Mutating a minibinder against a Shewanella plasmid stabilization system protein

The target is a plasmid stabilization system protein from Shewanella, or possibly one domain of it.

Target sequence: MSVVKLEYTKTFEDTVNSAISHYSQWNEEIAVIERIEAVIDAFEVSVMQNPLSHSLCQELVELGVTQVRHAIKEDFRILYEVSYVSGEVLITVLLFLSQRQSIQNQLINHCLVYK

Starting binder: GEEEEEEEEEELKQQLLLIAFQLLGEDAFNYIRRELGVDDDDDDDVISRFLSLSLSDARALLRRAVEAVLKGSPKRSRREFRRALRRLRRR

Here is the predicted structure of the unmutated complex.
């Protein structure tokens, strides 16, 4: 029986705020916030029940960063890691990523030089 | 074949760069710029130099960038984070 605790990084908060600002350009801000809150709520339920319920983030595994997992919900991805301290489980929530296609289009359109 | 392997490596480096940008935003770009020794005025040179790296060197650079950003990020309790999020609704 382990106690599971959640904490959030400033980077996660910043990326949530960025996603809200981004999608509020085409949607009511309240609706965007409610959708993102629902995604975070579902994530919290799943990891509180089983911290290891989501797979490792393969993109980071390829970099040699092997302790970061990702939960995918709708068009969003939440990156987190699990730590074990004195019989307790600590979940550190690291990044909130929006839909990959939309970010790729912005990078392509903003002078990135790749094929 | 060999042509397919080269194409896969190029695509993987492009994906790694996009992931770094998604994860770290401007901080990743600035970290990569500093590590590559590129002047602040030439963003296209940063990307070109990164894509010219071997896959191994590109991975090592991004690993360091990711670790630097993630390990240095301040932490907030769930309660503090949720309070900040609720505050946005009142705007």
């Amino acid at each position: 029986m382990s106690v599971v605790k959640l904490e959030y990084t400033k980077t996660f908060e910043d990326t949530v705020n960025s996603a809200i600002s981004h999608y509020s350009q085409w949607n009511e801000e309240i609706a965007v916030i409610e959708r993102i809150e629902a995604v975070i709520d579902a994530f919290e339920v799943s990891v509180m029940q089983n911290p290891l319920s989501h797979s490792l983030c393969q993109e980071l595994v390829e970099l040699g960063v092997t302790q970061v997992r990702h939960a995918i919900k709708e068009d969003f991805r939440i990156l987190y890691e699990v730590s074990y301290v004195s019989g307790e489980v600590l979940i550190t929530v690291l990044l909130f990523l929006s839909q990959r296609q939309s970010i790729q289009n912005q990078l392509i359109n903003h002078c990135l030089v790749y094929k | 074949g060999e042509e397919e392997e080269e194409e896969e490596e190029e695509e993987l480096k492009q994906q790694l760069l996009l992931i770094a940008f998604q994860l770290l935003g401007e901080d990743a770009f600035n970290y990569i710029r500093r590590e590559l020794g590129v002047d602040d005025d030439d963003d296209d040179d940063v990307i070109s130099r990164f894509l010219s790296l071997s896959l191994s060197d590109a991975r090592a650079l991004l690993r360091r960038a990711v670790e630097a950003v993630l390990k240095g990020s301040p932490k907030r309790s769930r309660r503090e984070f949720r309070r900040a999020l609720r505050r946005l609704r009142r705007r």

All structures and binding outcomes below are computed predictions, not measurements.

1. Problem: Binder Q22, in helix 1, rests against target I103. What does Q22->N do? Solution: It is predicted to boost binding, and the variant becomes the parent. The shorter amide only grazes target Q101 and Q104, while binder L24 replaces L23 against target L95. These shifts do not clearly explain the gain.

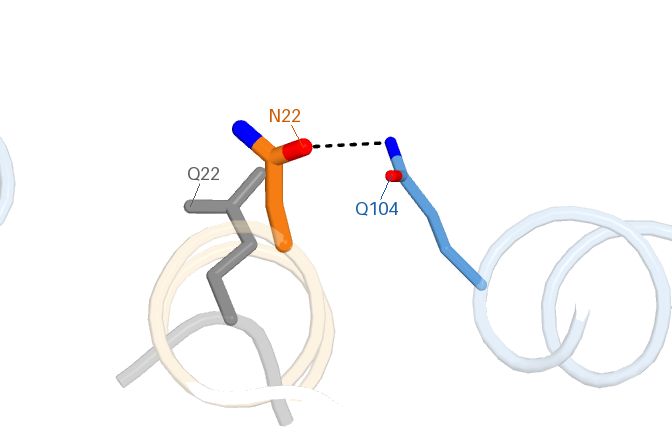
Q22->N near target Q104, with the old binder overlaid on the new pose, the old side chain gray, the new one orange and target residues blue. Each close-up shows one of several predicted models, with close polar atoms joined by dashes; the text goes by what most predictions agree on, which may be fewer bonds.

2. Problem: In helix 1, binder L16 touches target E62 and L63, while binder F21 has no steady partner. How do L16->I and F21->I fare? Solution: The pair is a predicted loss, so the parent stays. I16 retains only target L63, and I21 is unengaged. Leucine's shape may fit position 16 better, though neither mutation is tested alone.

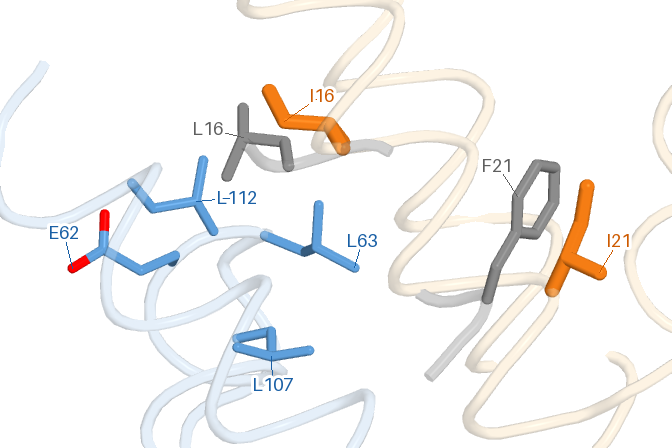
L16->I and F21->I with target E62, L63, L107 and L112.

3. Problem: In helix 4, binder R59 hydrogen-bonds to the target E62 backbone, and binder K71 brushes target Q67 and E81. What follows from R59->E and K71->R? Solution: They are predicted to diminish binding and are dropped. Neither new residue holds a contact. Trading a hydrogen bond for negative charge near target E62 may contribute.

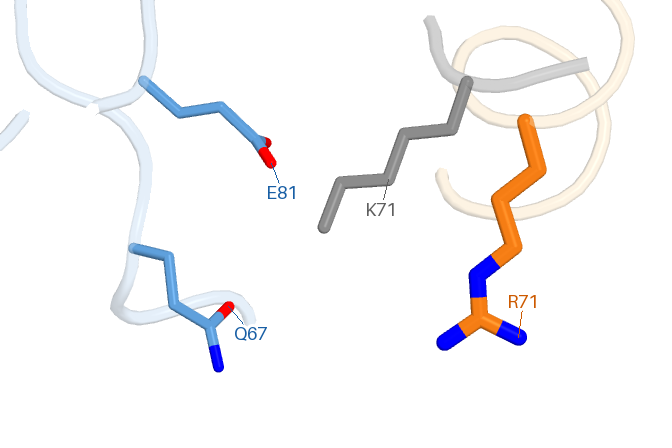
K71->R with target Q67 and E81.

4. Problem: Binder I19 (helix 1) lies against target E59, and binder R82 (helix 5) forms salt bridges with target D41 and E44. What about I19->R with R82->M? Solution: The variant is predicted to be damaging and is discarded. R19 pairs with target E62, but M82 scarcely reaches its acidic neighbors. The lost bridges and packing plausibly outweigh the new pairing.

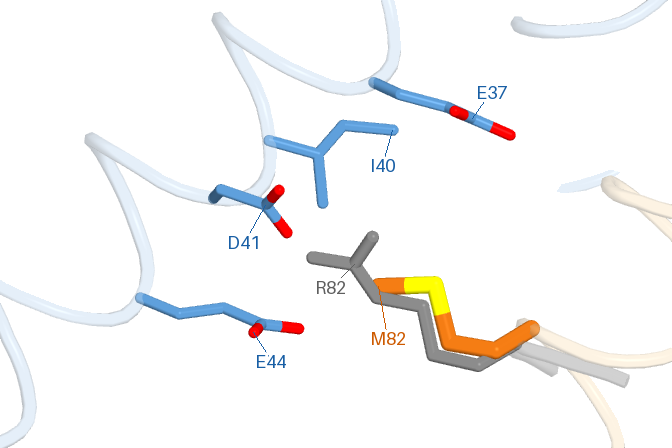
R82->M with target E37, I40, D41 and E44.

5. Problem: In helix 5, binder R82 bridges to target D41 and E44, and binder L85 meets target E37. How do R82->N and L85->M compare? Solution: They are predicted to destabilize the complex, and the parent stands. M85 adds target V16, but N82 has no partner. This acidic patch probably prefers a long, positive side chain.

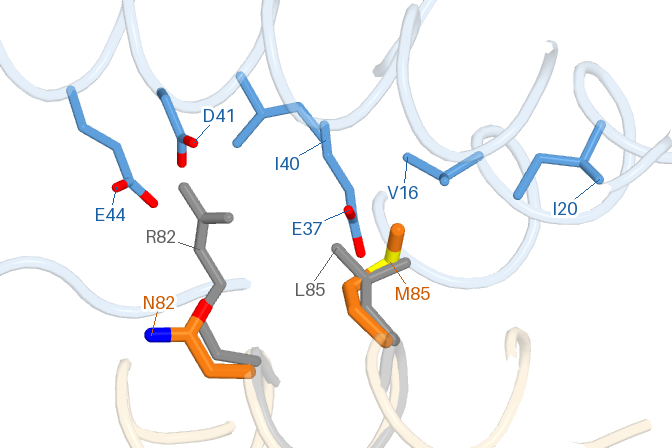
R82->N and L85->M with target V16, E37, D41 and E44.

6. Problem: Binder I47 (helix 3) grazes target C111, and binder R63 (helix 4) covers target G64. What do I47->S and R63->I do? Solution: The result is a predicted loss, and neither is kept. S47 disengages, I63 spreads over target L63, G64 and V65, and binder L16 loses target E62. The contacts leave the cause unclear.

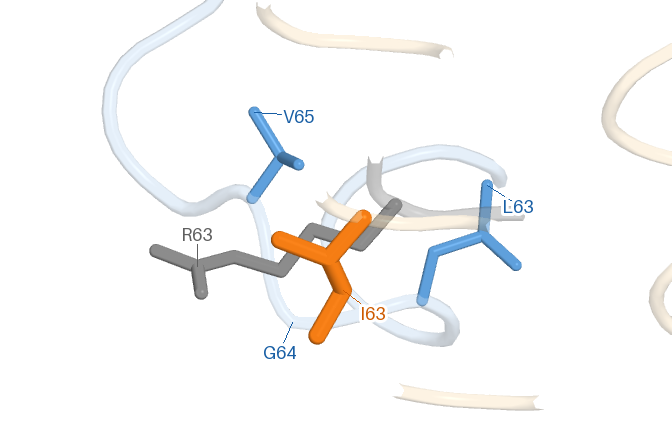
R63->I with target L63, G64 and V65.

7. Problem: Binder Q15 (helix 1) lacks a steady contact, and binder K71 (helix 4) skims target Q67 and E81. What comes of Q15->R and K71->Y? Solution: The pair is predicted to be advantageous and joins the parent. R15 forms a salt bridge with target E62. Y71 hydrogen-bonds to target Q67 and E81 and lies against E81 and L94. Both charge pairing and a ring with a polar tip could contribute.

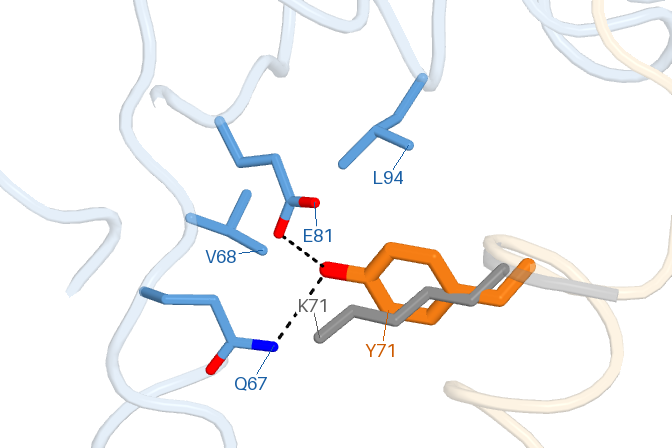
K71->Y with target Q67, V68, E81 and L94.

8. Problem: In binder helix 1, E10 is unengaged and F21 contacts target N105 and I108; binder R86 (helix 5) brushes target E37. How do E10->F, F21->M and R86->M fare? Solution: They are predicted to be tolerated, leaving the parent in place. M21 keeps target I108, while F10 and M86 lack partners, suggesting that those positions are peripheral.

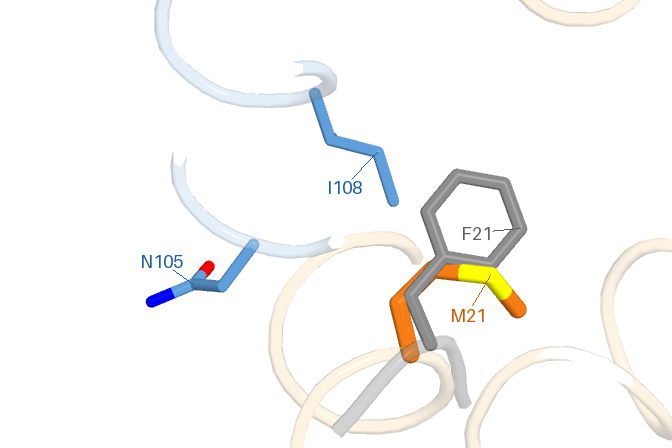
F21->M with target N105 and I108.

9. Problem: In the binder loop before helix 5, S73 hydrogen-bonds to target K10 and T11, and K75 pairs with target E7. What about S73->G with K75->R? Solution: Predicted binding is about the same, and neither is adopted. G73 gives up the hydrogen bonds, while R75 keeps the salt bridge and adds target T9. New packing here and elsewhere may compensate.

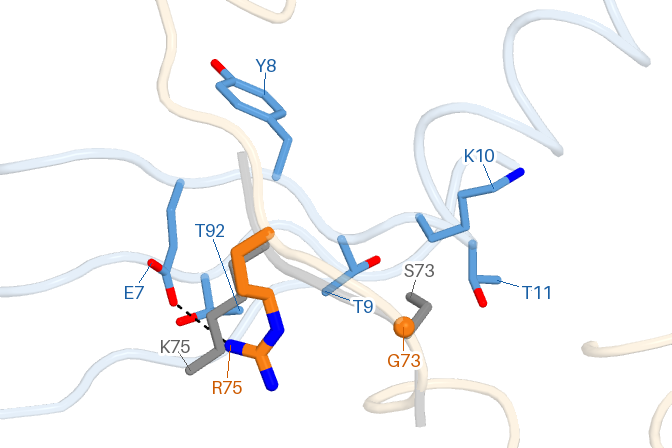
S73->G and K75->R with target E7, T9, K10 and T11.

10. Problem: Binder E10 has no steady partner, and binder L88, near the C-terminus, grazes target N17, I20 and I33. What do E10->Q and L88->Q do? Solution: They are predicted to be neutral, so the parent stays. Q10 remains free, and Q88 hydrogen-bonds to target N17, perhaps merely replacing a bond to water.

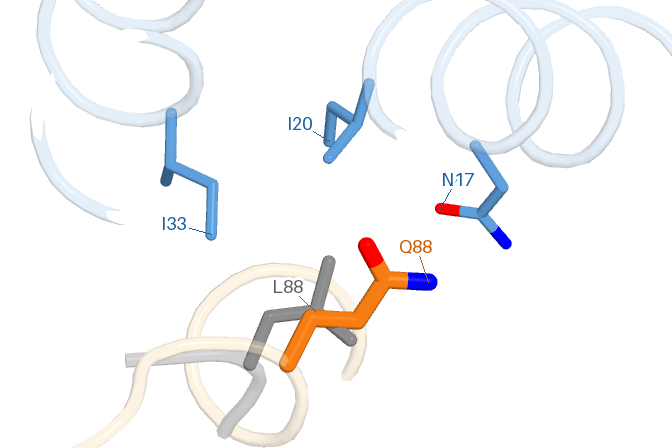
L88->Q with target N17, I20 and I33.

11. Problem: Binder L18, in helix 1, nestles against target I108, N109 and L112. How does L18->R fare? Solution: It is predicted to be tolerated but is not retained. R18 only skims target N109 and L112, so the leucine's packing probably contributes little.

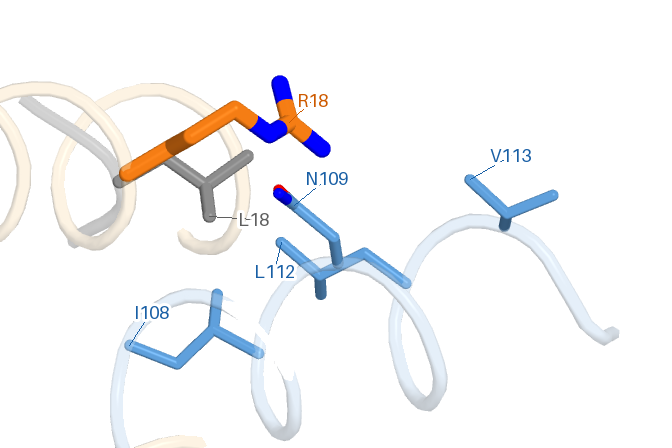
L18->R with target I108, N109, L112 and V113.

12. Problem: Binder loop residue K75 forms a salt bridge with target E7. What does K75->R do alone? Solution: Predicted binding hardly moves, and the parent stands. R75 keeps the bridge, reaches target T9 and hydrogen-bonds to target T92. Either positive residue seems adequate.

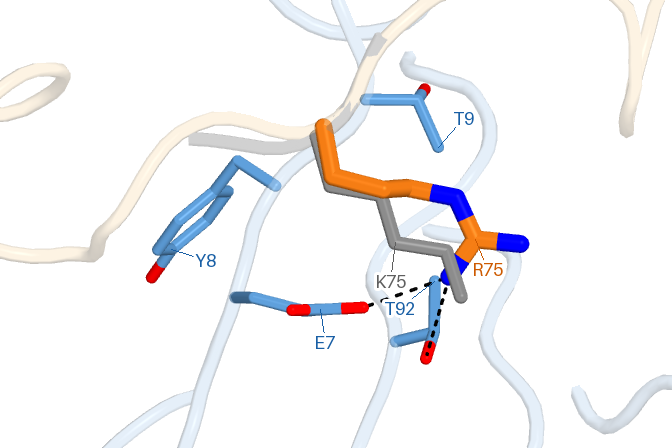
K75->R with target E7, Y8, T9 and T92.

13. Problem: Binder F21 contacts target N105 and I108, binder R63 meets target G64 and V65, and binder L88 brushes target N17, I20 and I33. What follows from F21->M, R63->L and L88->D? Solution: The set is predicted to be neutral and is left behind. M21 preserves its contacts, while binder L63 and D88 touch only lightly. The original side chains appear replaceable.

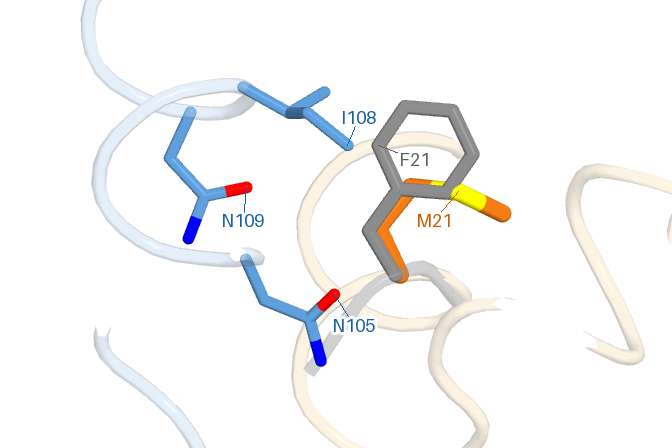
F21->M with target N105, I108 and N109.

14. Problem: Binder L18 rests on target I108, N109 and L112, while binder L88 skims target N17, I20 and I33. What about L18->I with L88->E? Solution: No real change is predicted, and the parent remains. I18 keeps only target N109, and E88 sits near the like-charged target E29. Both positions seem permissive.

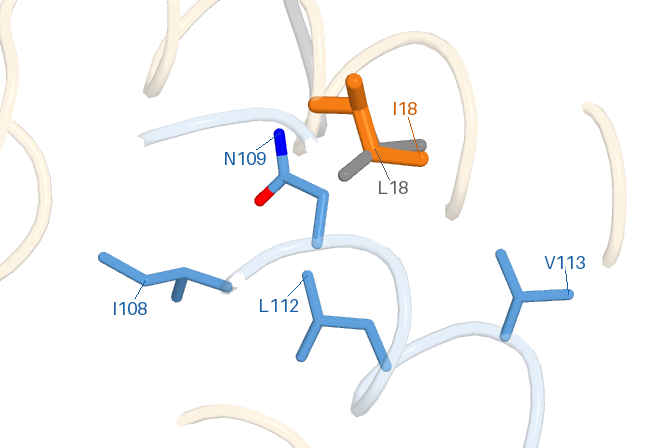
L18->I with target I108, N109, L112 and V113.

15. Problem: Binder R15 pairs with target E62, and binder L70 (helix 4) touches target L95. Binder loop residue R76 bonds backbone to backbone with target Y8 and bridges to E13, close to the target's positive K10. How do R15->K, L70->T and R76->L fare? Solution: They are predicted to diminish binding and are dropped. The salt bridges vanish, although L76 keeps the backbone bond and T70 touches target L94 and L95. Lost charge pairing or a polar threonine among leucines could be responsible.

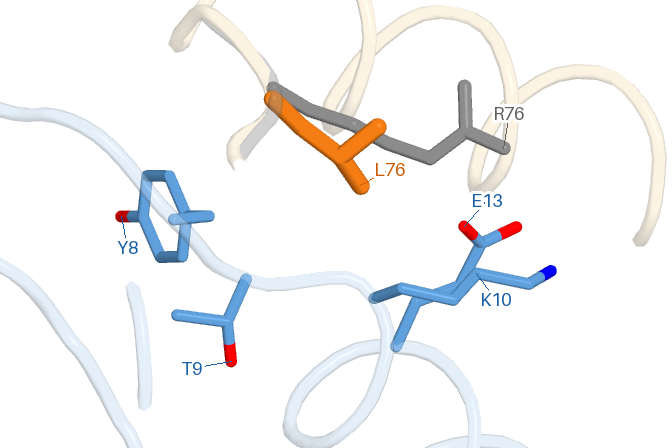
R76->L with target Y8, T9, K10 and E13.

16. Problem: Binder D43 (helix 3) and R90 (the tail) lack steady contacts, and binder E67 (helix 4) grazes target V65. What do D43->P, E67->L and R90->G do? Solution: They are predicted to stabilize the complex, and all enter the parent. Binder L67 and V66 settle against target V65, and binder L70 adds target L94. P43 brushes target L107, while G90 stays free. Better hydrophobic packing is a likely reason, though no mutation is isolated.

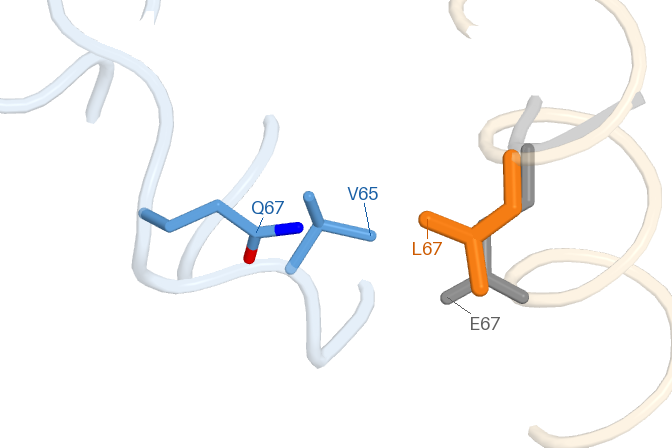
E67->L with target V65 and Q67.

17. Problem: Binder A20 (helix 1) lightly touches target L63, and binder L70 lies against target L94 and L95. What comes of A20->W and L70->V? Solution: The predicted loss is large, and the parent stays. W20 finds no steady partner, V70 loses target L95, and binder contacts with target L63, G64 and V65 thin out. Bulky tryptophan may disturb the helices' fit, and valine may be too short.

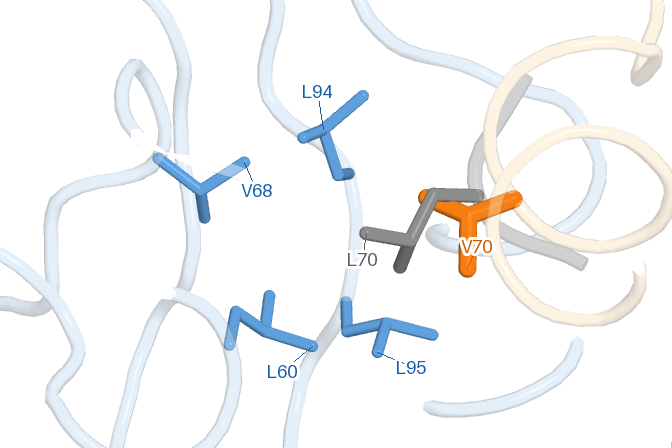
L70->V with target L60, V68, L94 and L95.

18. Problem: Binder I47, in helix 3, sits against target C111. How does I47->V compare? Solution: It is predicted to be tolerated, without replacing the parent. V47 meets target L112 instead, apparently an even exchange of hydrophobic contacts.

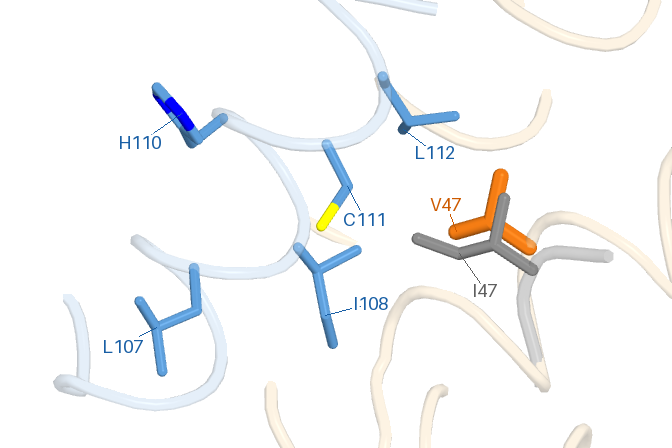
I47->V with target L107, I108, H110, C111 and L112.

19. Problem: Binder loop residues P74 and R76 make backbone hydrogen bonds with target K10 and Y8, respectively, and R76 bridges to target E13. What about P74->Y with R76->S? Solution: Predicted binding is essentially unchanged, and neither is kept. Those backbone bonds persist, and S76 hydrogen-bonds to target E13. Backbone pairing may matter more here than side-chain identity.

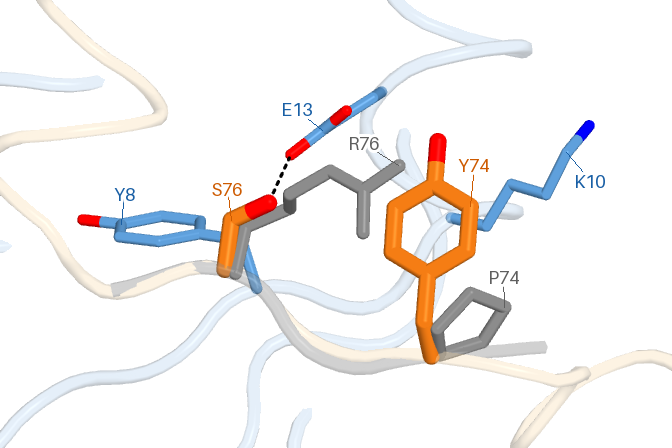
P74->Y and R76->S with target Y8, K10 and E13.

The best design is variant 16, which carries Q15->R, Q22->N, D43->P, E67->L, K71->Y and R90->G. It is predicted to bind far better than the starting binder, with a confidently modeled interface.

Final binder: GEEEEEEEEEELKQRLLLIAFNLLGEDAFNYIRRELGVDDDDPDDVISRFLSLSLSDARALLRRAVLAVLYGSPKRSRREFRRALRRLRGR

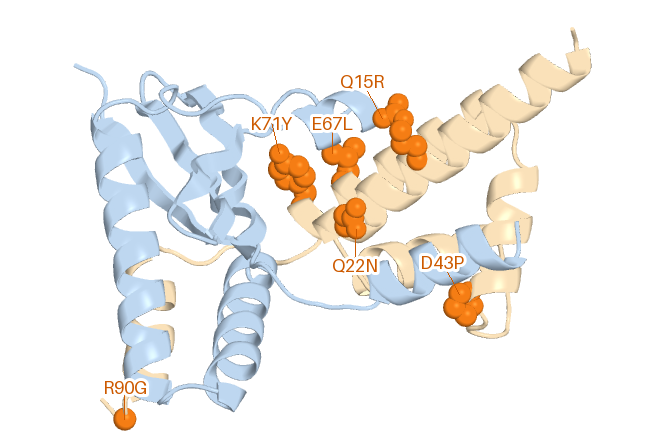
The final complex, with the target pale blue, the binder pale orange and side chains that differ from the start as orange spheres.

The predictions favor a hydrophobic face on binder helices 1 and 4, where L16, I19, L23, L62, V66, L67 and L70 cover target L60, L63, V65, L94 and L95. Around it, they favor arginines at binder 15 and 59 facing target E62, asparagine at binder 22, and tyrosine at binder 71 for target Q67 and E81. The binder loop pairs with the backbone of target Y8 and K10, with lysine or arginine at binder 75 for target E7. In helix 5, the aromatic binder F81, never varied, lies against target Y8, F12 and I40, while binder R78, R82 and R89 meet the acidic target E37, D41 and E44.

Binder positions 10, 18 and 88 appear forgiving. The predictions argue against removing positive charge at binder 59 or 82, shortening L70, or placing tryptophan at 20, isoleucine at 16 or serine at 47, although each caution rests on mutations made in combination.